The target is a DNA repair protein from Pseudomonas, or possibly one domain of it. Its site is a mostly helical surface where hydrophobic side chains lie among polar ones, and the binder is a nanobody.

Target sequence: MNIENRYTAAREKFFAENPRALTQIESVKPAVIEACGVTVDEYREQQRLVIFAEAARSRGLEIDEFVIRLLAESPEQANEWRLDQHRKIAAALGIDWDEYKQLNRIAG

Starting nanobody: QLQLVESGGGLVQAGGSMRLSCAASGSISGQLMGWHRQAPGKQRELVAAIYGGGTYLDDSVKGRFTISRDNTKNTVYLQMNSLKVEDTAVYYCARVLGGLGDDSYWGQGTQVTVSS

The two are predicted to dock like this:
Amino acid sequence: MNIENRYTAAREKFFAENPRALTQIESVKPAVIEACGVTVDEYREQQRLVIFAEAARSRGLEIDEFVIRLLAESPEQANEWRLDQHRKIAAALGIDWDEYKQLNRIAG
Amino acid sequence: QLQLVESGGGLVQAGGSMRLSCAASGSISGQLMGWHRQAPGKQRELVAAIYGGGTYLDDSVKGRFTISRDNTKNTVYLQMNSLKVEDTAVYYCARVLGGLGDDSYWGQGTQVTVSS
Repeated sequence: MNIENRYTAAREKFFAENPRALTQIESVKPAVIEACGVTVDEYREQQRLVIFAEAARSRGLEIDEFVIRLLAESPEQANEWRLDQHRKIAAALGIDWDEYKQLNRIAG
Repeated sequence: QLQLVESGGGLVQAGGSMRLSCAASGSISGQLMGWHRQAPGKQRELVAAIYGGGTYLDDSVKGRFTISRDNTKNTVYLQMNSLKVEDTAVYYCARVLGGLGDDSYWGQGTQVTVSS
């Protein structure tokens, strides 16, 4: 499962477990949102992202770690996903994977 | 938790002007912030809101009120001009995202009294 799908799944799980947060977002009248120059769907998507980020922050977690904790079914899967994120960071920075692991003290 | 403190209210003659301030304890960037008011015996009503670069004003205050914010000071302002006795109310700043039944994001309010 790729990382983009994990973020989406984590947000869906979070809001399934916290339906009042969705109700709060949806309580803002469309006319107010549209007067501010954005579509209702754009506003609601942005607020879902904001609330999700706030939930991570309130727990002292970075977003990536919050996603892993919401979705991972085992410590082994959680670690595999953490390594996958490191590989993507190394690739984006153009750093050799073995060098990246050494710099970040990652075993294996 | 975001805390909001309203200030700037008081007594003013009809036709006068007043500026309300709402100081937030944290970043308000990316938030829909709003000013509500509650007159005696009436329900709290949204008067103005700001999101990103856009604003909303209730029809009762269009042309008289302006909402703005300063993200570097985490502060939202309500400029009220051409005040009417009907504008007399307690004014509350809120993050509009919250406030369903629990009122967890409301400040204490600031009284605005417009005398004829």

Nothing here is measured: structures and outcomes alike are computed. Numbering runs sequentially along each chain, not by an antibody scheme, and residues belong to the binder unless marked as the target's.

At the start, CDR1's G30 makes a backbone hydrogen bond to target Q47, and L32 rests on target V28 and Y43. In CDR2, Y51 lies against target C36, V38 and Y43, and Y56 covers target V32 and A35. Framework L46 also meets target V32. In CDR3, L97 sits on target I25, while R95 and D102 form salt bridges with target E54 and R20, respectively. Each candidate is made from, and compared with, the best design so far, the incumbent.

How would binding shift if the binder took on G30V+G54Y? Prediction: it would weaken sharply.

G30 bonds to target Q47 and CDR2's G54 grazes target C36, but the candidate cannot be placed reliably. Replacing glycines may crowd the interface or strain the loops, though neither mutation can be blamed separately.

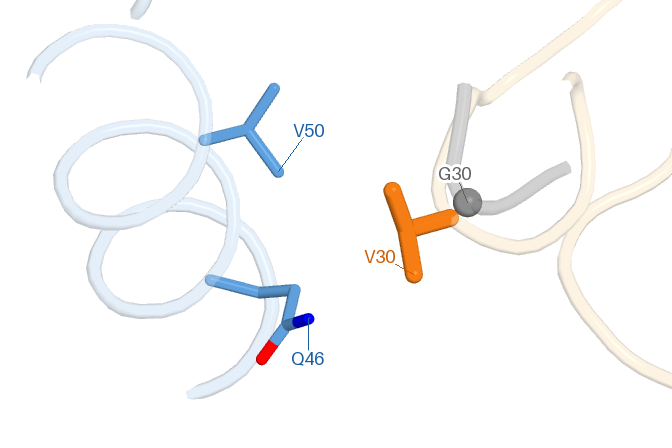
G30V near target Q46 and V50, with the old side chain gray, the new one orange and target residues blue. In every panel, a dashed line is a polar contact in that particular model; some don't hold up in repeat predictions, and the text doesn't count them.

Does Y51V make the nanobody bind better? Prediction: no, it binds worse.

The tyrosine spans target C36, V38 and Y43; with valine, no dependable binding arrangement emerges. Valine is hydrophobic too, but probably too short to cover that patch.

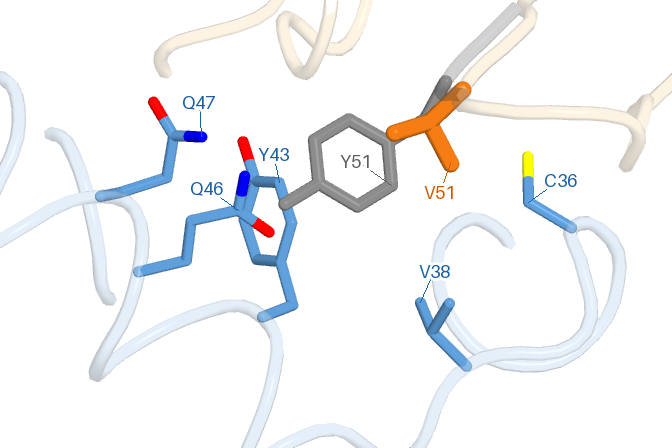
Y51V with target C36, V38, Y43, Q46 and Q47.

Would L32Y+G54E be a step backward? Prediction: yes, binding worsens greatly.

L32 fits against target V28 and Y43, and G54 lies beside target C36. With both enlarged, the binder's position becomes uncertain. Crowding is plausible at either place.

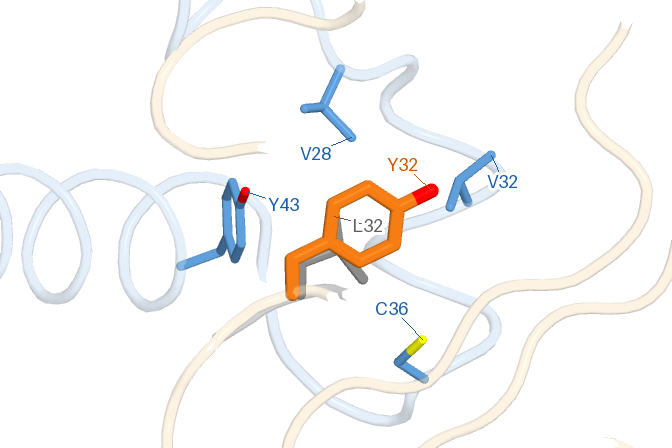
L32Y laid onto the earlier design's pose, with target V28, V32, C36 and Y43.

Is the interaction likely to be reinforced by L32S? Prediction: no, likely undermined.

Small, polar serine offers little of the nonpolar surface that leucine presents to target V28 and Y43. That may be why no convincing complex appears.

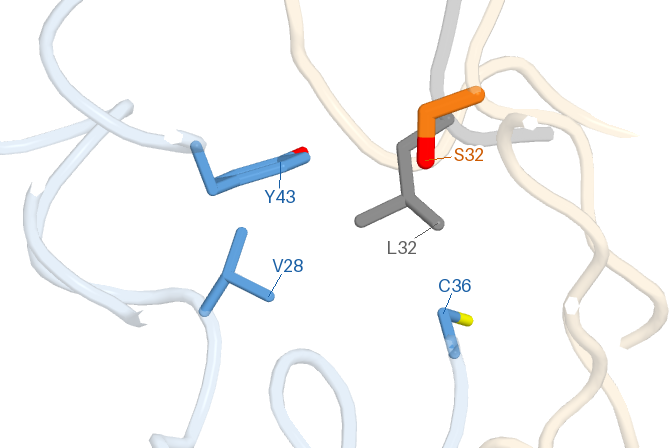
L32S with target V28, C36 and Y43.

How would binding shift with D102H? Prediction: it would probably not shift.

The salt bridge to target R20 gives way to a backbone hydrogen bond with target Q24, against which L97 now also settles. The exchange appears even, suggesting that this salt bridge is replaceable. The incumbent keeps D102.

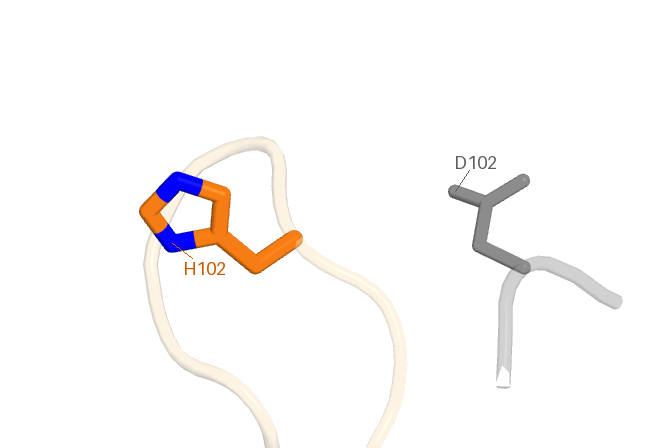
D102H, with the old binder laid onto the new pose and no target residue close enough to draw.

Does T55A+S104N make for a better binder? Prediction: yes, binding goes up.

Position 55 in CDR2 only brushes target A35 and C36, before and after, and position 104 in CDR3 has no lasting target contact either way. The contacts do not explain the gain. Both mutations pass into the new incumbent.

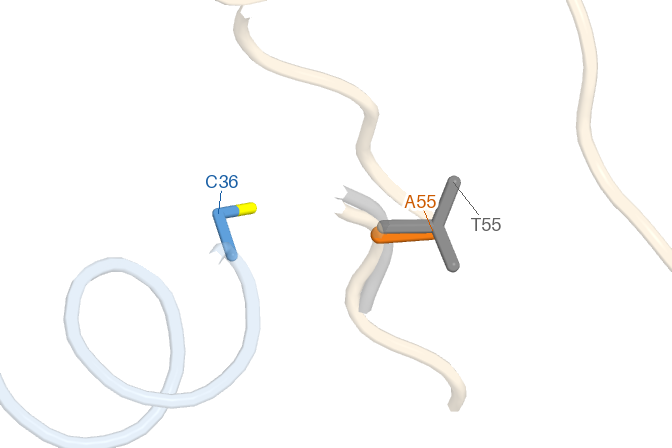
T55A beside target C36.

Would Y56K set this binder back? Prediction: yes, a long way.

The aromatic ring covers target V32 and A35, whereas lysine leaves the docking unresolved. A flexible, charged side chain is probably a poor cover for these nonpolar residues.

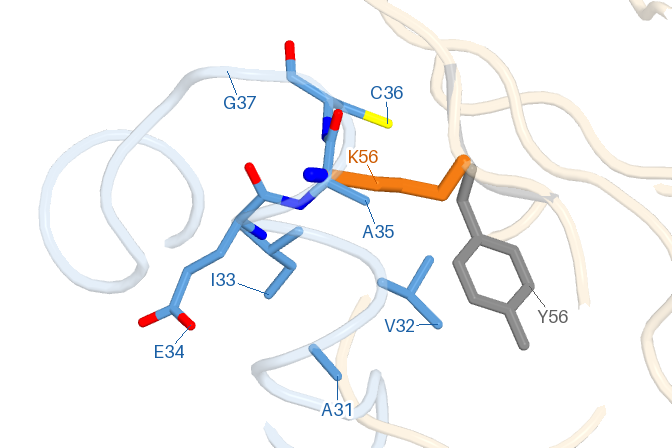
Y56K laid onto the earlier design's pose, with target residues A31 through G37.

Is G54E likely to reinforce the interaction? Prediction: no, likely to undermine it.

Glycine hardly reaches target C36, while glutamate presses against target C36 and G37. More contact need not help: the cost of partly burying a charge, or of losing glycine's backbone freedom, may outweigh it.

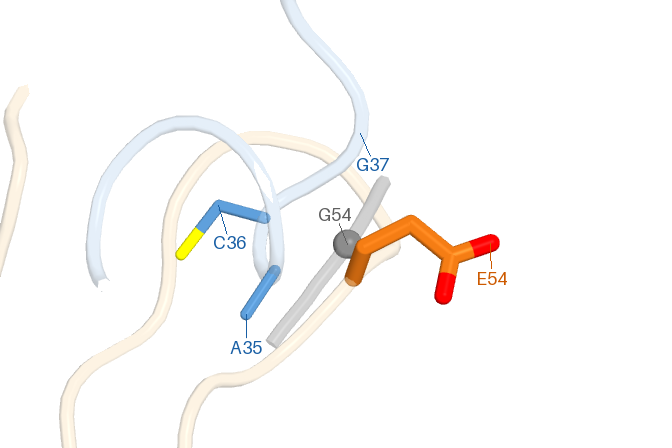
G54E with target A35, C36 and G37.

What would happen to binding with G54V? Prediction: it would weaken severely.

Replacing the glycine beside target C36 now yields no trustworthy pose. Since charged and nonpolar replacements both lose, the likelier common cause is that this loop needs glycine's smallness or flexibility.

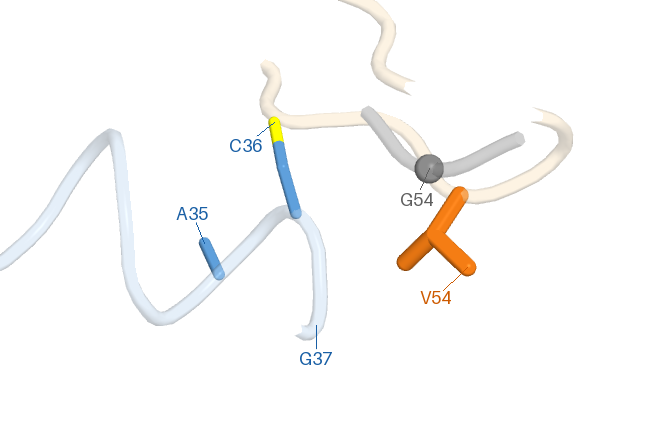
G54V with target A35, C36 and G37.

Does G30Q+L32V improve binding? Prediction: no, it binds worse.

Q30 keeps the backbone bond to target Q47 and adds contact with target V50. The shorter valine at binder position 32 holds target Y43 but lets go of target V28. That loss may dominate, although the mutations are not tested apart.

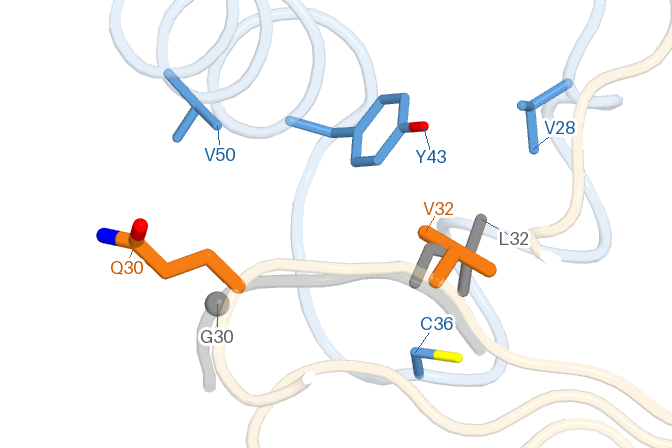
G30Q+L32V with target V28, C36, Y43 and V50.

Would Y51V+A55T be a step backward? Prediction: yes, a large one.

This removes the ring lying on target C36, V38 and Y43 and restores threonine near target A35 and C36. No clear pose results. Y51V already loses alone, and the reversal at 55 may add to the damage.

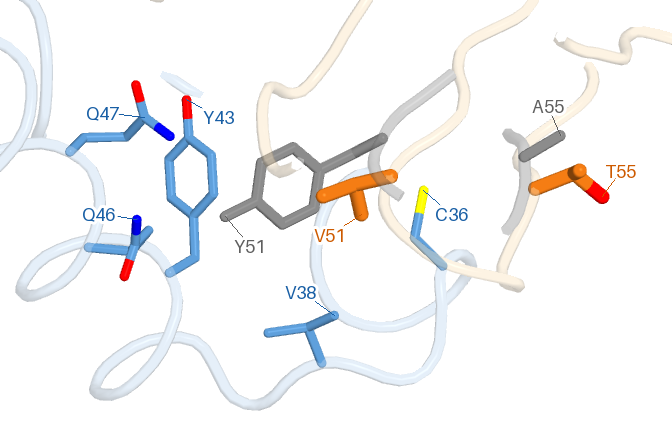
Y51V+A55T with target C36, V38, Y43, Q46 and Q47.

Is the interaction likely to be reinforced by Y51H+D103H? Prediction: no, likely weakened.

Histidine keeps a ring at 51, but a smaller, more polar one that may suit target C36, V38 and Y43 less well. CDR3's D103 only skims target Q24 beforehand, yet with the candidate's placement unsettled, its share remains unknown.

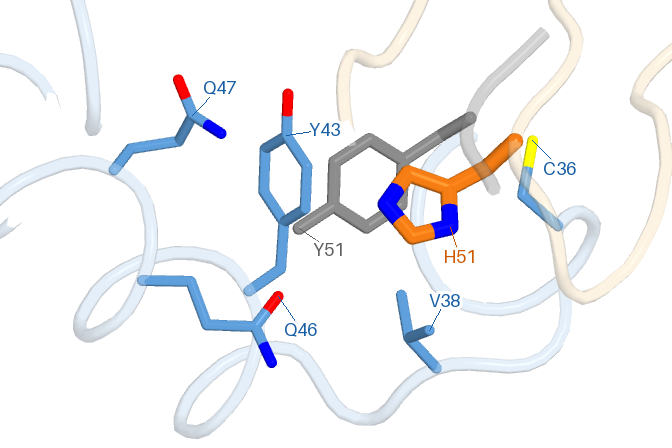
Y51H with target C36, V38, Y43, Q46 and Q47.

How would binding respond to Y51K+G98A? Prediction: it would fall steeply.

Lysine brings a charge where tyrosine meets a largely hydrophobic patch, and alanine may stiffen CDR3 where G98 grazes target Q24. Either could explain why the binder finds no definite seat.

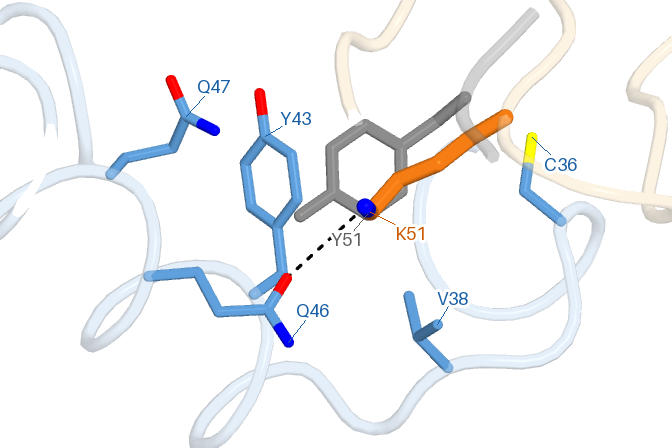
Y51K with target C36, V38, Y43, Q46 and Q47.

Does Y51V+G54K tighten binding? Prediction: no, it binds far worse.

Both the tyrosine and the glycine beside target C36 are gone, and the complex cannot be modelled with confidence. This agrees with the losses from single mutations at each position.

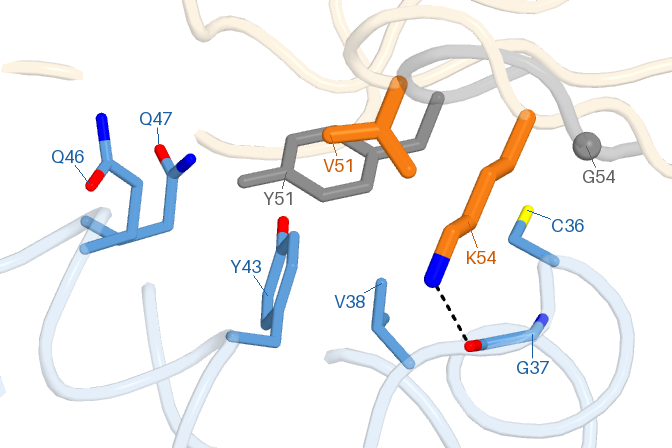
Y51V+G54K with target C36, G37, V38, Y43, Q46 and Q47.

Would V96I be a step backward? Prediction: no, a step forward.

In CDR3, valine rests on target V28, while the larger isoleucine only brushes target V28 and Y43. However, G99 gains a backbone hydrogen bond to target S27, so the benefit may come from a shift in the loop. This candidate becomes the incumbent.

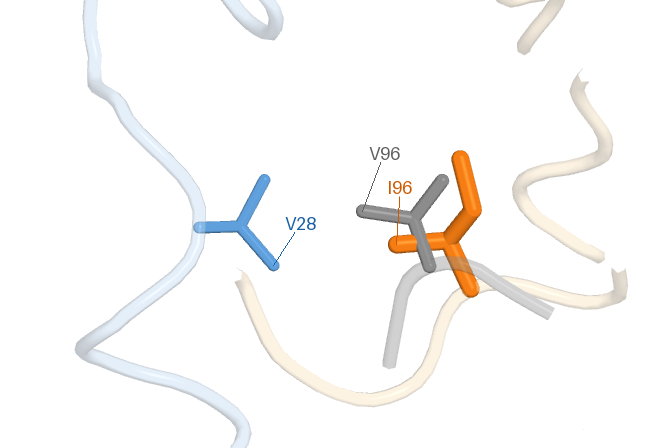
V96I beside target V28.

Is A49I+L97K likely to reinforce the interaction? Prediction: no, likely to undermine it badly.

CDR2's A49 lightly touches target V32 and C36. Isoleucine sits firmly on target V32, but L46 loses its hold there, perhaps displaced. L97, by now just skimming target Q24, I25, V28 and I51, becomes a lysine that skims only target Q24 and I25, putting charge near nonpolar surface. A new backbone-to-backbone hydrogen bond between G54 and target C36 evidently does not compensate.

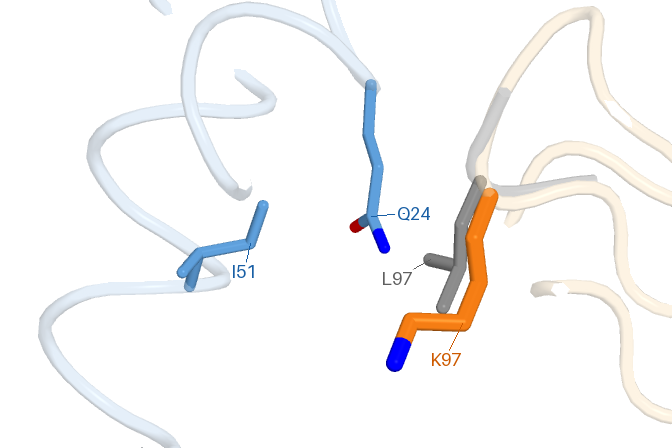
L97K with target Q24 and I51.

How would binding shift if the binder took on Q31L+G101L? Prediction: it would probably strengthen.

Position 31 in CDR1 grazes target V50 and E54 with either side chain, and position 101 in CDR3 makes no persistent target contact before or after. The contacts leave this gain unexplained, and both mutations are carried forward together.

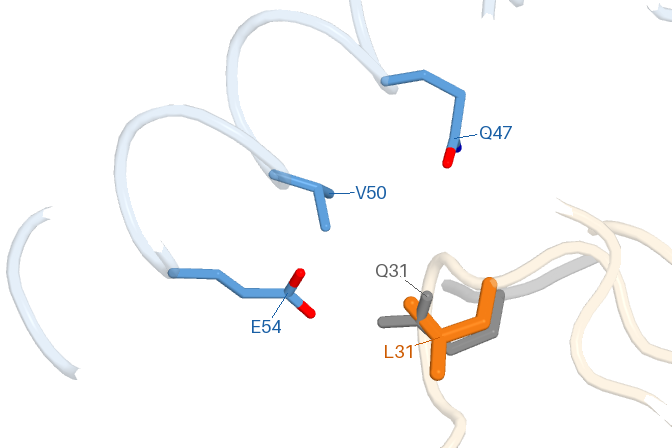
Q31L with target Q47, V50 and E54.

The best design overall carries Q31L+T55A+V96I+G101L+S104N. It is predicted to bind far better than the start, with a confidently modelled interface.

Final nanobody: QLQLVESGGGLVQAGGSMRLSCAASGSISGLLMGWHRQAPGKQRELVAAIYGGGAYLDDSVKGRFTISRDNTKNTVYLQMNSLKVEDTAVYYCARILGGLLDDNYWGQGTQVTVSS

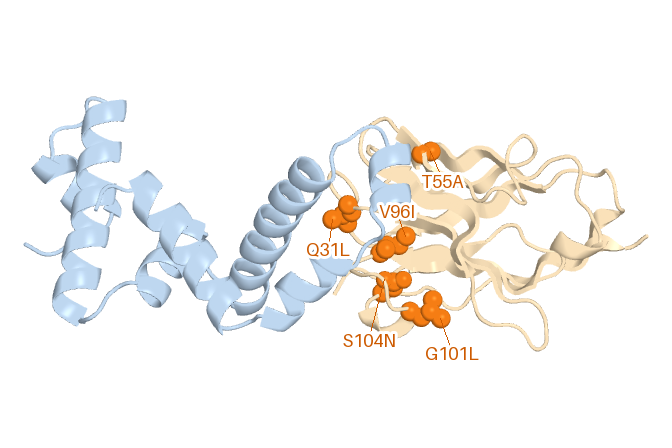
The whole final complex, target pale blue and binder pale orange, with side chains that differ from the start as orange spheres.

So what does this target want? The predictions favor aromatic and aliphatic cover for its hydrophobic surface: Y51 on target C36, V38 and Y43, Y56 on target V32 and A35, L32 on target Y43, and L46 on target V32. Polar links complete the final interface. Positively charged R95 pairs with target E54, D103 hydrogen-bonds to and rests against target Q24, and G30 and G99 make backbone hydrogen bonds to target Q47 and S27, respectively.

The predictions also favor glycine at 54, isoleucine at 96, and the pairs T55A+S104N and Q31L+G101L, whose members cannot be credited individually. They argue against shrinking Y51, putting lysine in place of either tyrosine, swapping L32 for something smaller or bulkier, and combining A49I with L97K, though some of these warnings rest only on paired mutations. The modelled gains come from adjusting the edges of the interface while keeping its central tyrosines and leucines.